The binder covered a largely nonpolar patch on a DNA-binding NtrC family response regulator from Rhizobium. A target helix rich in alanine and leucine ran alongside short strands there, with a loop tryptophan to one side.

Target sequence: MSQGNLNGKKVLVVEDEYLQARTIADALMEHGADVIGPFPTVEKALQSCGRDVIDAAILDVKVGDVTSFPVAESLCRDGIPFIFLTGYDRAMIPPRFKWVPHYLKPFVGRDAPTALALAIAQLRSELPPRRPTRRPGS

Starting sequence of the 76-residue minibinder: DPEFYIKVSKDKNGIITLRTNIEPGMNENQAKFVLMQRALQNDLISPDTKLYDFKYDKYEEGDETIMSLRIRKKPQ

Computed backbone of the complex, before any changes:
């Protein structure tokens, strides 16, 4: 039975390596997601950020000769949850993104799409706020 | 830059609590997402999430805004 934890969710994928992009997209679709992309360039991904409804994203840190950080900045501005996929050099992630979950490539793709699906599914279970904090944060 | 952290604890009843500070550039939904990803990535829970109850709380502690995730395994 398909695990439809992402049913109705639009997930952006930015990855320039074809087989990895296909593996990621297939895993997301297995969880019921509508995949936006995969995009092999930052430029195409940024156009999507300005055009499409995006519920979550998976960003390869390095996309061709550049990094995906401009896409990450756009997602942060819009409050969209995302994860990084990184190669063997995690030092490229700047301090402003150190809170973003990341997964080391090459793994067989078993964890990142599943973990994204499960985490997004749990956010949906919190539809109405039930207990506000004792006071607003500053 | 503020220092990002996630603190994890487990009480005598097996309830797991993960806490993080909400930093500039991180909104509430991203903080919730980060805590769940950490729980899954570090194998604090199994991927069969139907086995668990999850509860998020947001509150102030000093000058920080905290997102907390509590995880309790359902009775078998």
């Amino acid at each position: 039975m398909s695990q439809g934890n992402l049913n109705g969710k639009k997930v952006l994928v930015v990855e320039d390596e074809y087989l990895q992009a296909r593996t990621i997209a297939d895993a997301l679709m297995e969880h019921g997601a509508d995949v936006i992309g995969p995009f092999p360039t930052v430029e195409k991904a940024l156009q999507s950020c300005g055009r499409d409804v995006i519920d979550a994203a998976i960003l390869d840190v390095k996309v061709g000769d550049v990094t995906s950080f401009p896409v990450a900045e756009s997602l942060c501005r819009d409050g969209i949850p995302f994860i990084f996929l990184t190669g063997y050099d995690r030092a490229m992630i700047p301090p402003r993104f150190k809170w973003v979950p990341h997964y080391l490539k090459p793994f067989v793709g078993r964890d990142a799409p599943t973990a994204l699906a499960l985490a997004i599914a749990q956010l949906r279970s919190e539809l109405p706020p039930r207990r506000p904090t004792r006071r607003p944060g500053s | 830059d503020p220092e990002f952290y996630i603190k994890v604890s487990k009480d005598k009843n097996g309830i797991i609590t993960l806490r993080t500070n909400i930093e500039p550039g991180m909104n509430e939904n991203q903080a919730k997402f980060v805590l769940m990803q950490r729980a899954l990535q570090n194998d604090l829970i199994s991927p069969d999430t139907k086995l668990y109850d999850f509860k998020y709380d947001k509150y102030e502690e000093g000058d920080e805004t905290i997102m907390s995730l509590r995880i309790r395994k359902k009775p078998q």

The binder laid its first helix across this patch, flanked by loops and a strand. Each round made one or two swaps in the incumbent, the best design so far. All structures and changes in binding came from computation, not experiment.

## Round 1: Phe54Tyr and Thr65Ile

Both swaps fell in binder strands. Phe54 rested against the target's Gln122, while Thr65 had no lasting contact. The binder bearing Phe54Tyr and Thr65Ile was predicted to stick to the target worse than the starting design, which stayed the incumbent. The variant could not be placed reliably, so contacts offered no explanation, and neither swap could be blamed alone.

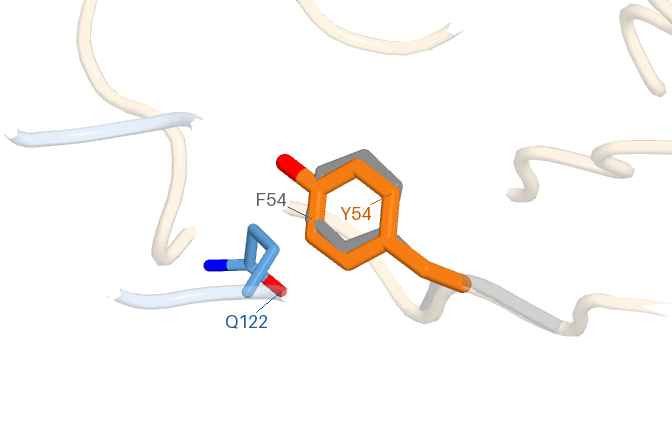
Phe54Tyr, laid onto the earlier design's pose beside target Gln122, with the old side chain gray, the new one orange and the target residue blue. The close-ups each come from a single predicted structure, whose polar contacts are dashed; the text follows the consensus of the predictions, so the two can differ.

## Round 2: Gln37His

Gln37, in the binder's first helix, touched the target's Pro101, Ala115 and Ala119 and hydrogen-bonded to Tyr103 and the Ala115 backbone. With Gln37His, predicted affinity rose, and the swap was kept. Histidine retained the bond to Tyr103 and lay against that residue, Pro101 and Ala115. Binder Phe33 gained contact with target Leu123, although binder Gln41 lost its bond to the backbone of target His102. A ring may have suited these mostly nonpolar surroundings better than a flexible amide.

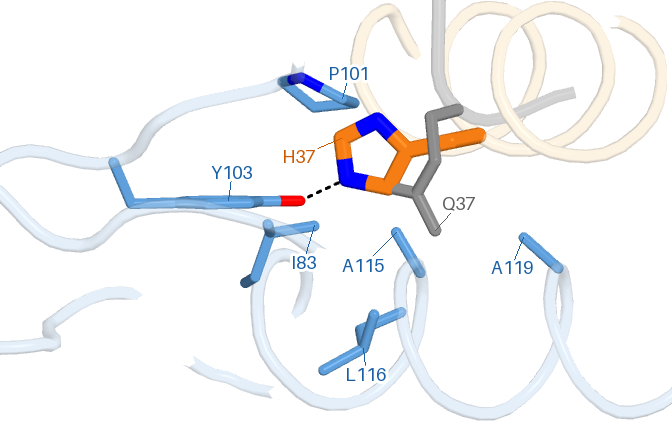
Gln37His among target Ile83, Pro101, Tyr103, Ala115, Leu116 and Ala119.

## Round 3: Phe33Val

From the same helix, Phe33 reached into a pocket lined by the target's Pro81, Ile83, Pro101, Leu116, Ala119, Ile120 and Leu123. Modelling Phe33Val suggested far poorer binding than the incumbent's, and no dependable bound structure emerged. Valine, though hydrophobic, was probably too short to fill the pocket.

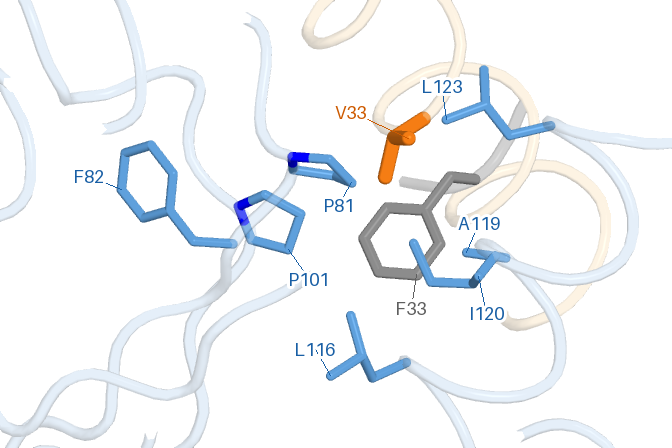
Phe33Val with target residues including Pro81, Pro101, Leu116 and Ile120.

## Round 4: Phe33Trp and Gln41Glu

The pocket residue Phe33 was changed together with binder Gln41, which only grazed the target's His102, Tyr103 and Ala115. Placed in the incumbent, Phe33Trp and Gln41Glu seemed strongly unfavorable to predicted binding. The binder's position became uncertain. Tryptophan may have been too bulky for the pocket, but the new negative charge at position 41 could also have contributed.

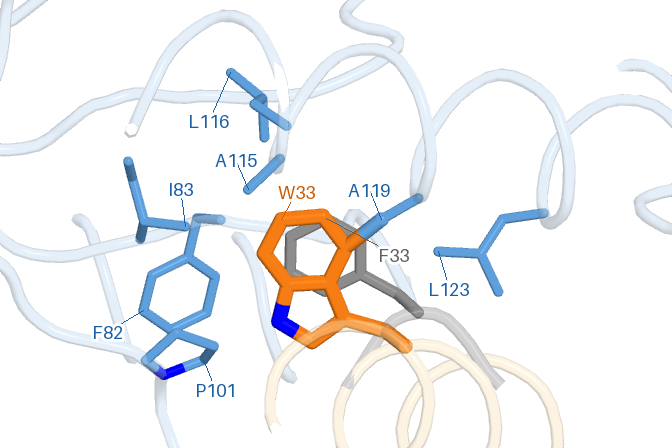
Phe33Trp with target residues including Phe82, Ile83, Leu116 and Ala119.

## Round 5: Met26Arg

Met26, in the loop preceding the binder's first helix, leaned on the target's Trp99. The binder bearing Met26Arg was expected to hold the target far more weakly than the incumbent, and it settled into no trustworthy arrangement. Arginine can stack on tryptophan, but this site apparently preferred methionine's pliable, uncharged chain.

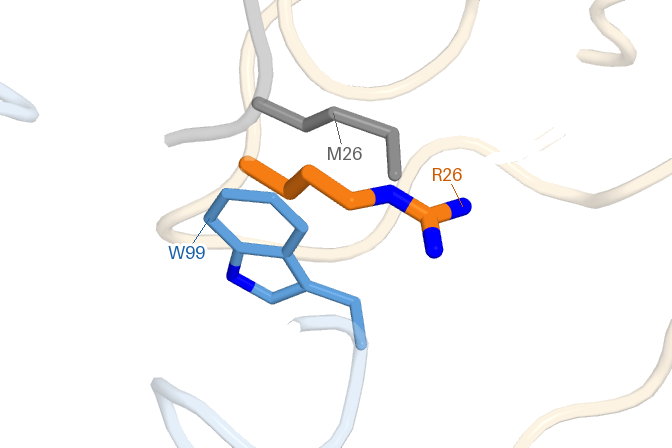
Met26Arg beside target Trp99.

## Round 6: Asn29Thr

Early in the binder helix, Asn29 brushed the target's Gly79 and Leu123. Relative to the incumbent, Asn29Thr neither raised nor lowered computed affinity appreciably, and it was not kept. Threonine met target Leu127, a contact at the rim that was presumably too peripheral to matter.

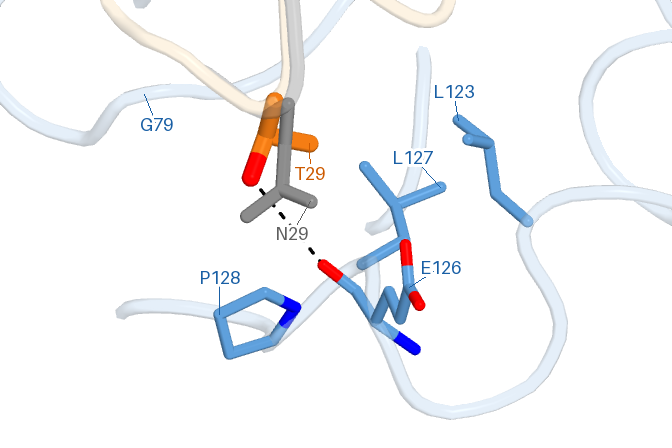
Asn29Thr near target Gly79, Leu123, Glu126, Leu127 and Pro128.

## Round 7: Gln30Trp

The next helix residue, Gln30, fitted against the target's Gly79, Ile80 and Trp99 and hydrogen-bonded to the Ile80 backbone. The calculation for Gln30Trp pointed to much poorer binding than the incumbent's and gave no reliable complex. A large, rigid indole probably could neither fit the space nor reproduce the amide's hydrogen bond.

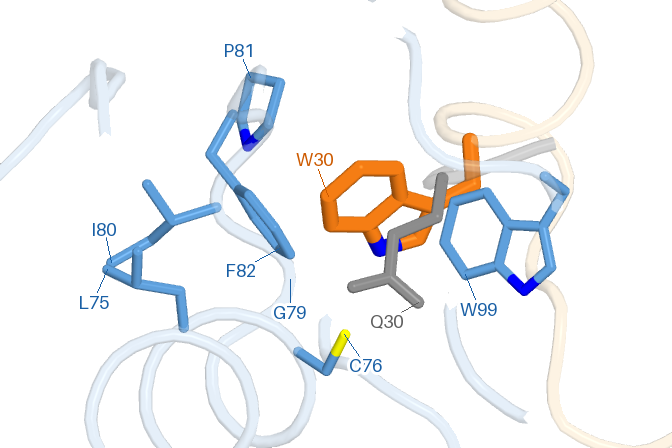
Gln30Trp with target residues including Gly79, Ile80 and Trp99.

## Round 8: Glu23Val

Glu23 sat in a binder loop without any persistent contact with the target. Introduced into the incumbent, Glu23Val appeared favorable to modelled binding, and it was carried forward with His37. Valine joined the binder side chains around target Trp99, while binder Phe33 lost touch with target Leu123. The gain plausibly came from covering more of the tryptophan with a nonpolar group, where a carboxylate would prefer water.

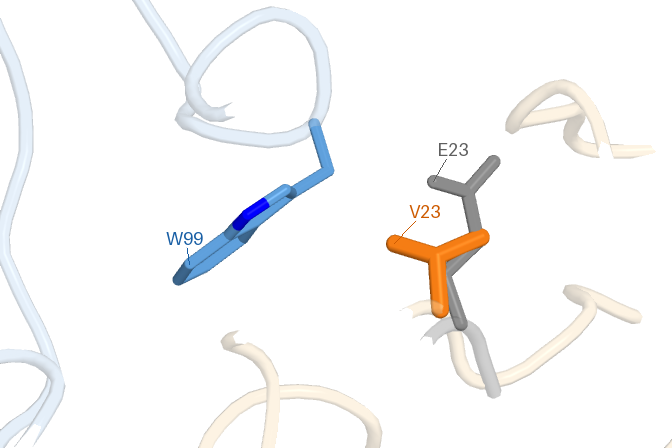
Glu23Val beside target Trp99.

## Round 9: Met26Leu

Binder Met26 now shared the target's Trp99 with its loop neighbour Val23. The design carrying Met26Leu was predicted to stick less well than the incumbent. Leucine still touched Trp99, but Val23 no longer did, and binder Thr49 lost its hydrogen bond to target Gln122. New contacts from binder Phe33 and Tyr56 to target Leu123 did not compensate. Branched leucine perhaps shared the tryptophan less easily than slender methionine.

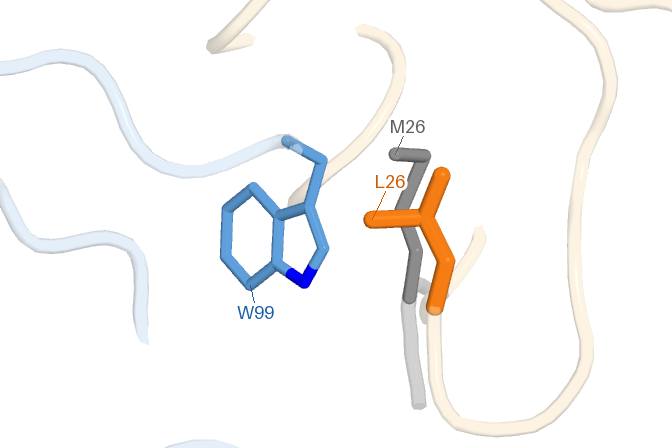
Met26Leu beside target Trp99.

## Round 10: Pro47Tyr

In a loop beyond the binder helix, Pro47 scarcely reached the target's Leu118. Pro47Tyr raised predicted affinity and joined Val23 and His37 in the incumbent. Tyrosine lay against target Thr114 and Leu118, while binder Leu40 and Gln41 gained contact with target Ala115 and Tyr103, respectively. The larger ring likely covered helix surface that proline had left exposed.

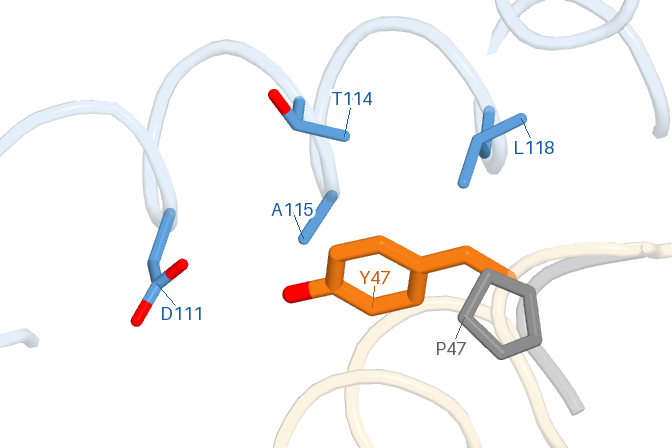
Pro47Tyr with target Asp111, Thr114, Ala115 and Leu118.

## Round 11: Asn29Arg

In this incumbent, binder Asn29 skimmed the target's Leu123 and Leu127. Modelling Asn29Arg suggested essentially unchanged binding, so asparagine stayed. Arginine stretched along target Leu123 and Pro129, but as with threonine, added contact at this edge seemed to be worth little.

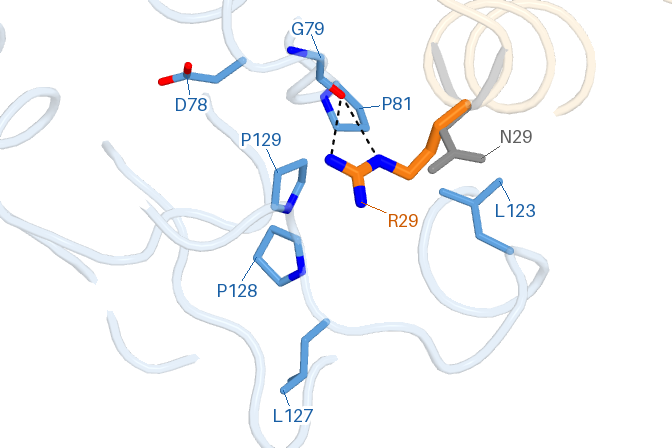
Asn29Arg with target residues including Leu123, Leu127 and Pro129.

## Round 12: Val34Tyr

Val34, midway along the binder helix, nestled against the target's Trp99 and Pro101. Set into the incumbent, Val34Tyr looked highly unfavorable to computed binding. Tyrosine kept Pro101 but lost Trp99, and binder Phe33 parted from Pro101, although binder His37 gained target Ala119. The ring was probably too large for a closely fitted site.

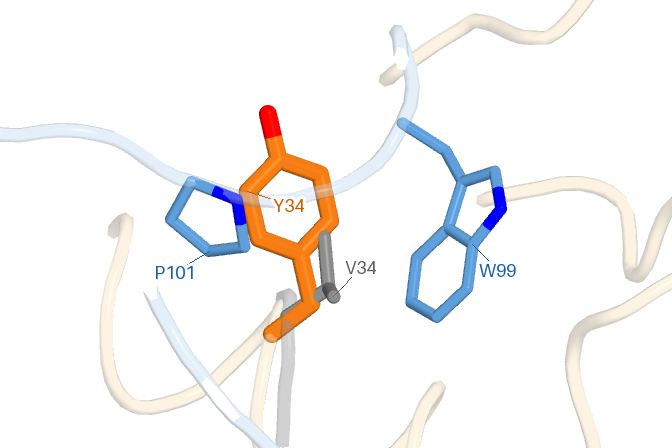
Val34Tyr beside target Trp99 and Pro101.

## Round 13: Val34Ala and Phe54Leu

This round changed binder Val34, against target Trp99 and Pro101, and binder Phe54, against target Gln122. The binder bearing Val34Ala and Phe54Leu was predicted to adhere far worse than the incumbent. Alanine hardly reached either partner, whereas leucine still met Gln122. Binder Leu40 lost target Ala119, and binder Phe4 gained target Lys98. A gap at position 34 was a plausible cause, though the swaps were not tested separately.

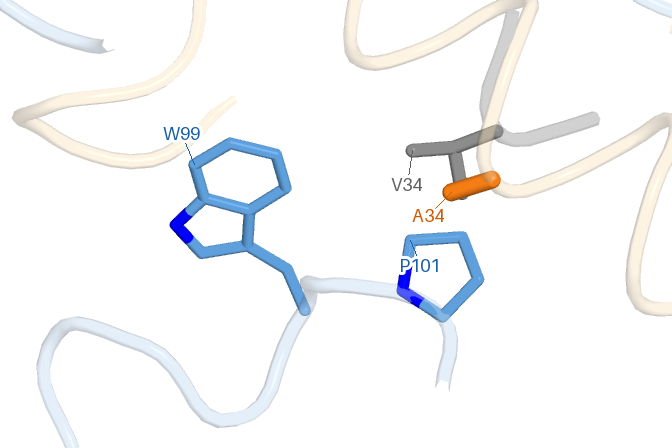
Val34Ala beside target Trp99 and Pro101.

## Round 14: Gly25Met

The binder's loop residue Gly25 made only glancing contact with target Cys76 and Trp99. With Gly25Met, expected affinity fell far below the incumbent's. Methionine reached target Glu73, Cys76, Arg96 and Phe97, but binder Leu40 lost target Ala115, and binder Gln41 lost both target Tyr103 and a bond to the target's His102 backbone. The added bulk, or the loss of glycine's backbone freedom, may have shifted the helix and loosened its far end.

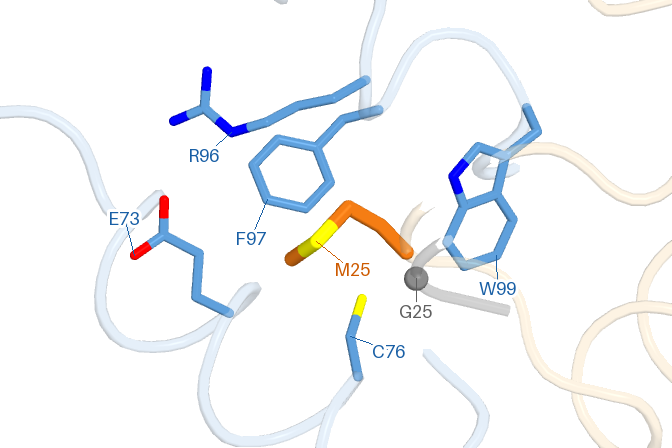
Gly25Met with target Glu73, Cys76, Arg96, Phe97 and Trp99.

## Round 15: Asn29Arg and His37Leu

On the binder helix, Asn29 lightly touched target Leu123 and Leu127, while His37 contacted target Ile83, Pro101, Tyr103 and Ala115 and hydrogen-bonded to Tyr103. Modelling Asn29Arg with His37Leu suggested better binding, and both entered the incumbent. Arginine lay along target Pro81, Leu123 and Leu127, and leucine against target Pro101, Ala115 and Ala119. Binder Phe33 added target Phe82, and binder Tyr47 added target Asp111 and Ala115.

Because Asn29Arg alone had been neutral in the same background, leucine probably supplied the gain, though cooperation remained possible. Nonpolar fit at position 37 apparently outweighed the hydrogen bond.

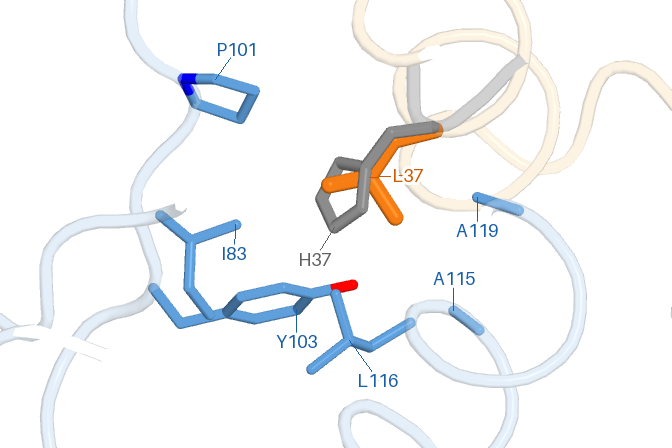
His37Leu among target Ile83, Pro101, Tyr103, Ala115, Leu116 and Ala119.

## Round 16: Gln30Asn

Binder Gln30 still contacted target Gly79, Ile80 and Trp99 and bonded to the Ile80 backbone. Placed in the incumbent, Gln30Asn seemed unfavorable to predicted binding. Asparagine kept only Trp99, while binder Arg29 lost target Pro81 and binder Phe33 lost target Phe82. One methylene shorter, the same amide presumably could not reach the backbone.

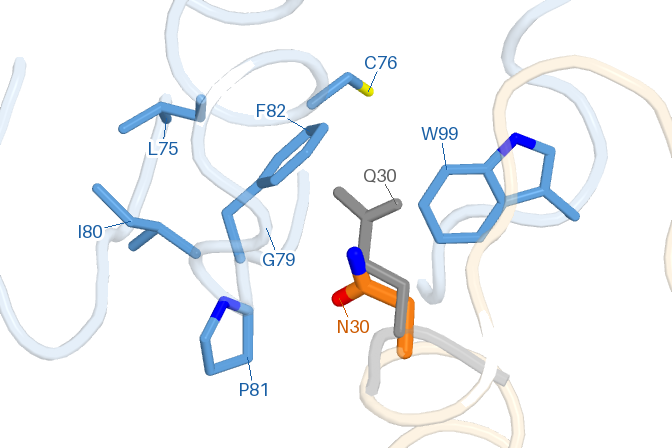
Gln30Asn with target residues including Gly79, Ile80, Pro81 and Trp99.

## What the target asked of a binder

The best design came from round 15 and carried Glu23Val, Asn29Arg, Gln37Leu and Pro47Tyr. It was predicted to bind far better than the start, with a confidently modelled interface.

Final sequence: DPEFYIKVSKDKNGIITLRTNIVPGMNERQAKFVLMLRALQNDLISYDTKLYDFKYDKYEEGDETIMSLRIRKKPQ

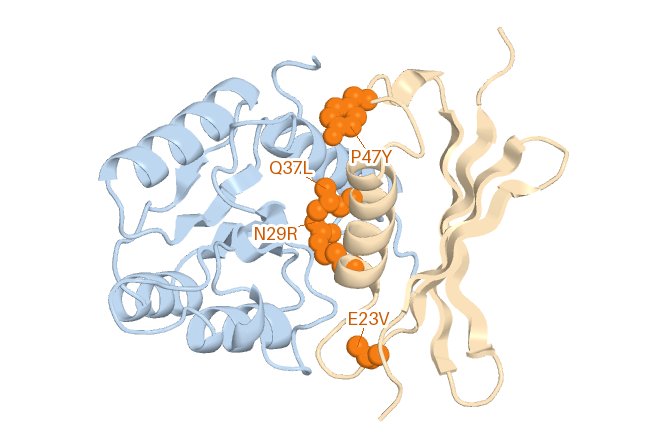
The whole final complex, with the target pale blue, the binder pale orange and the side chains that differ from the start as orange spheres.

The predictions favored a binder helix with closely sized side chains: phenylalanine at 33 in the hydrophobic pocket, valine at 34 against target Trp99 and Pro101, and probably leucine at 37 against the target helix. Glutamine at 30 supplied an amide with enough reach for the target's Ile80 backbone. In the binder's loops, the predictions favored valine at 23 and methionine at 26 around target Trp99, glycine at 25, and tyrosine at 47 over target Thr114 and Leu118. Binder position 29 tolerated each residue tried.

The predictions argued against shrinking the binder's Phe33, shortening Gln30, adding bulk at 25, 30 or 34, and introducing charge or branching at 26. Tryptophan at 33, alanine at 34 and replacements for Phe54 were also suspect, though each was seen only alongside another swap.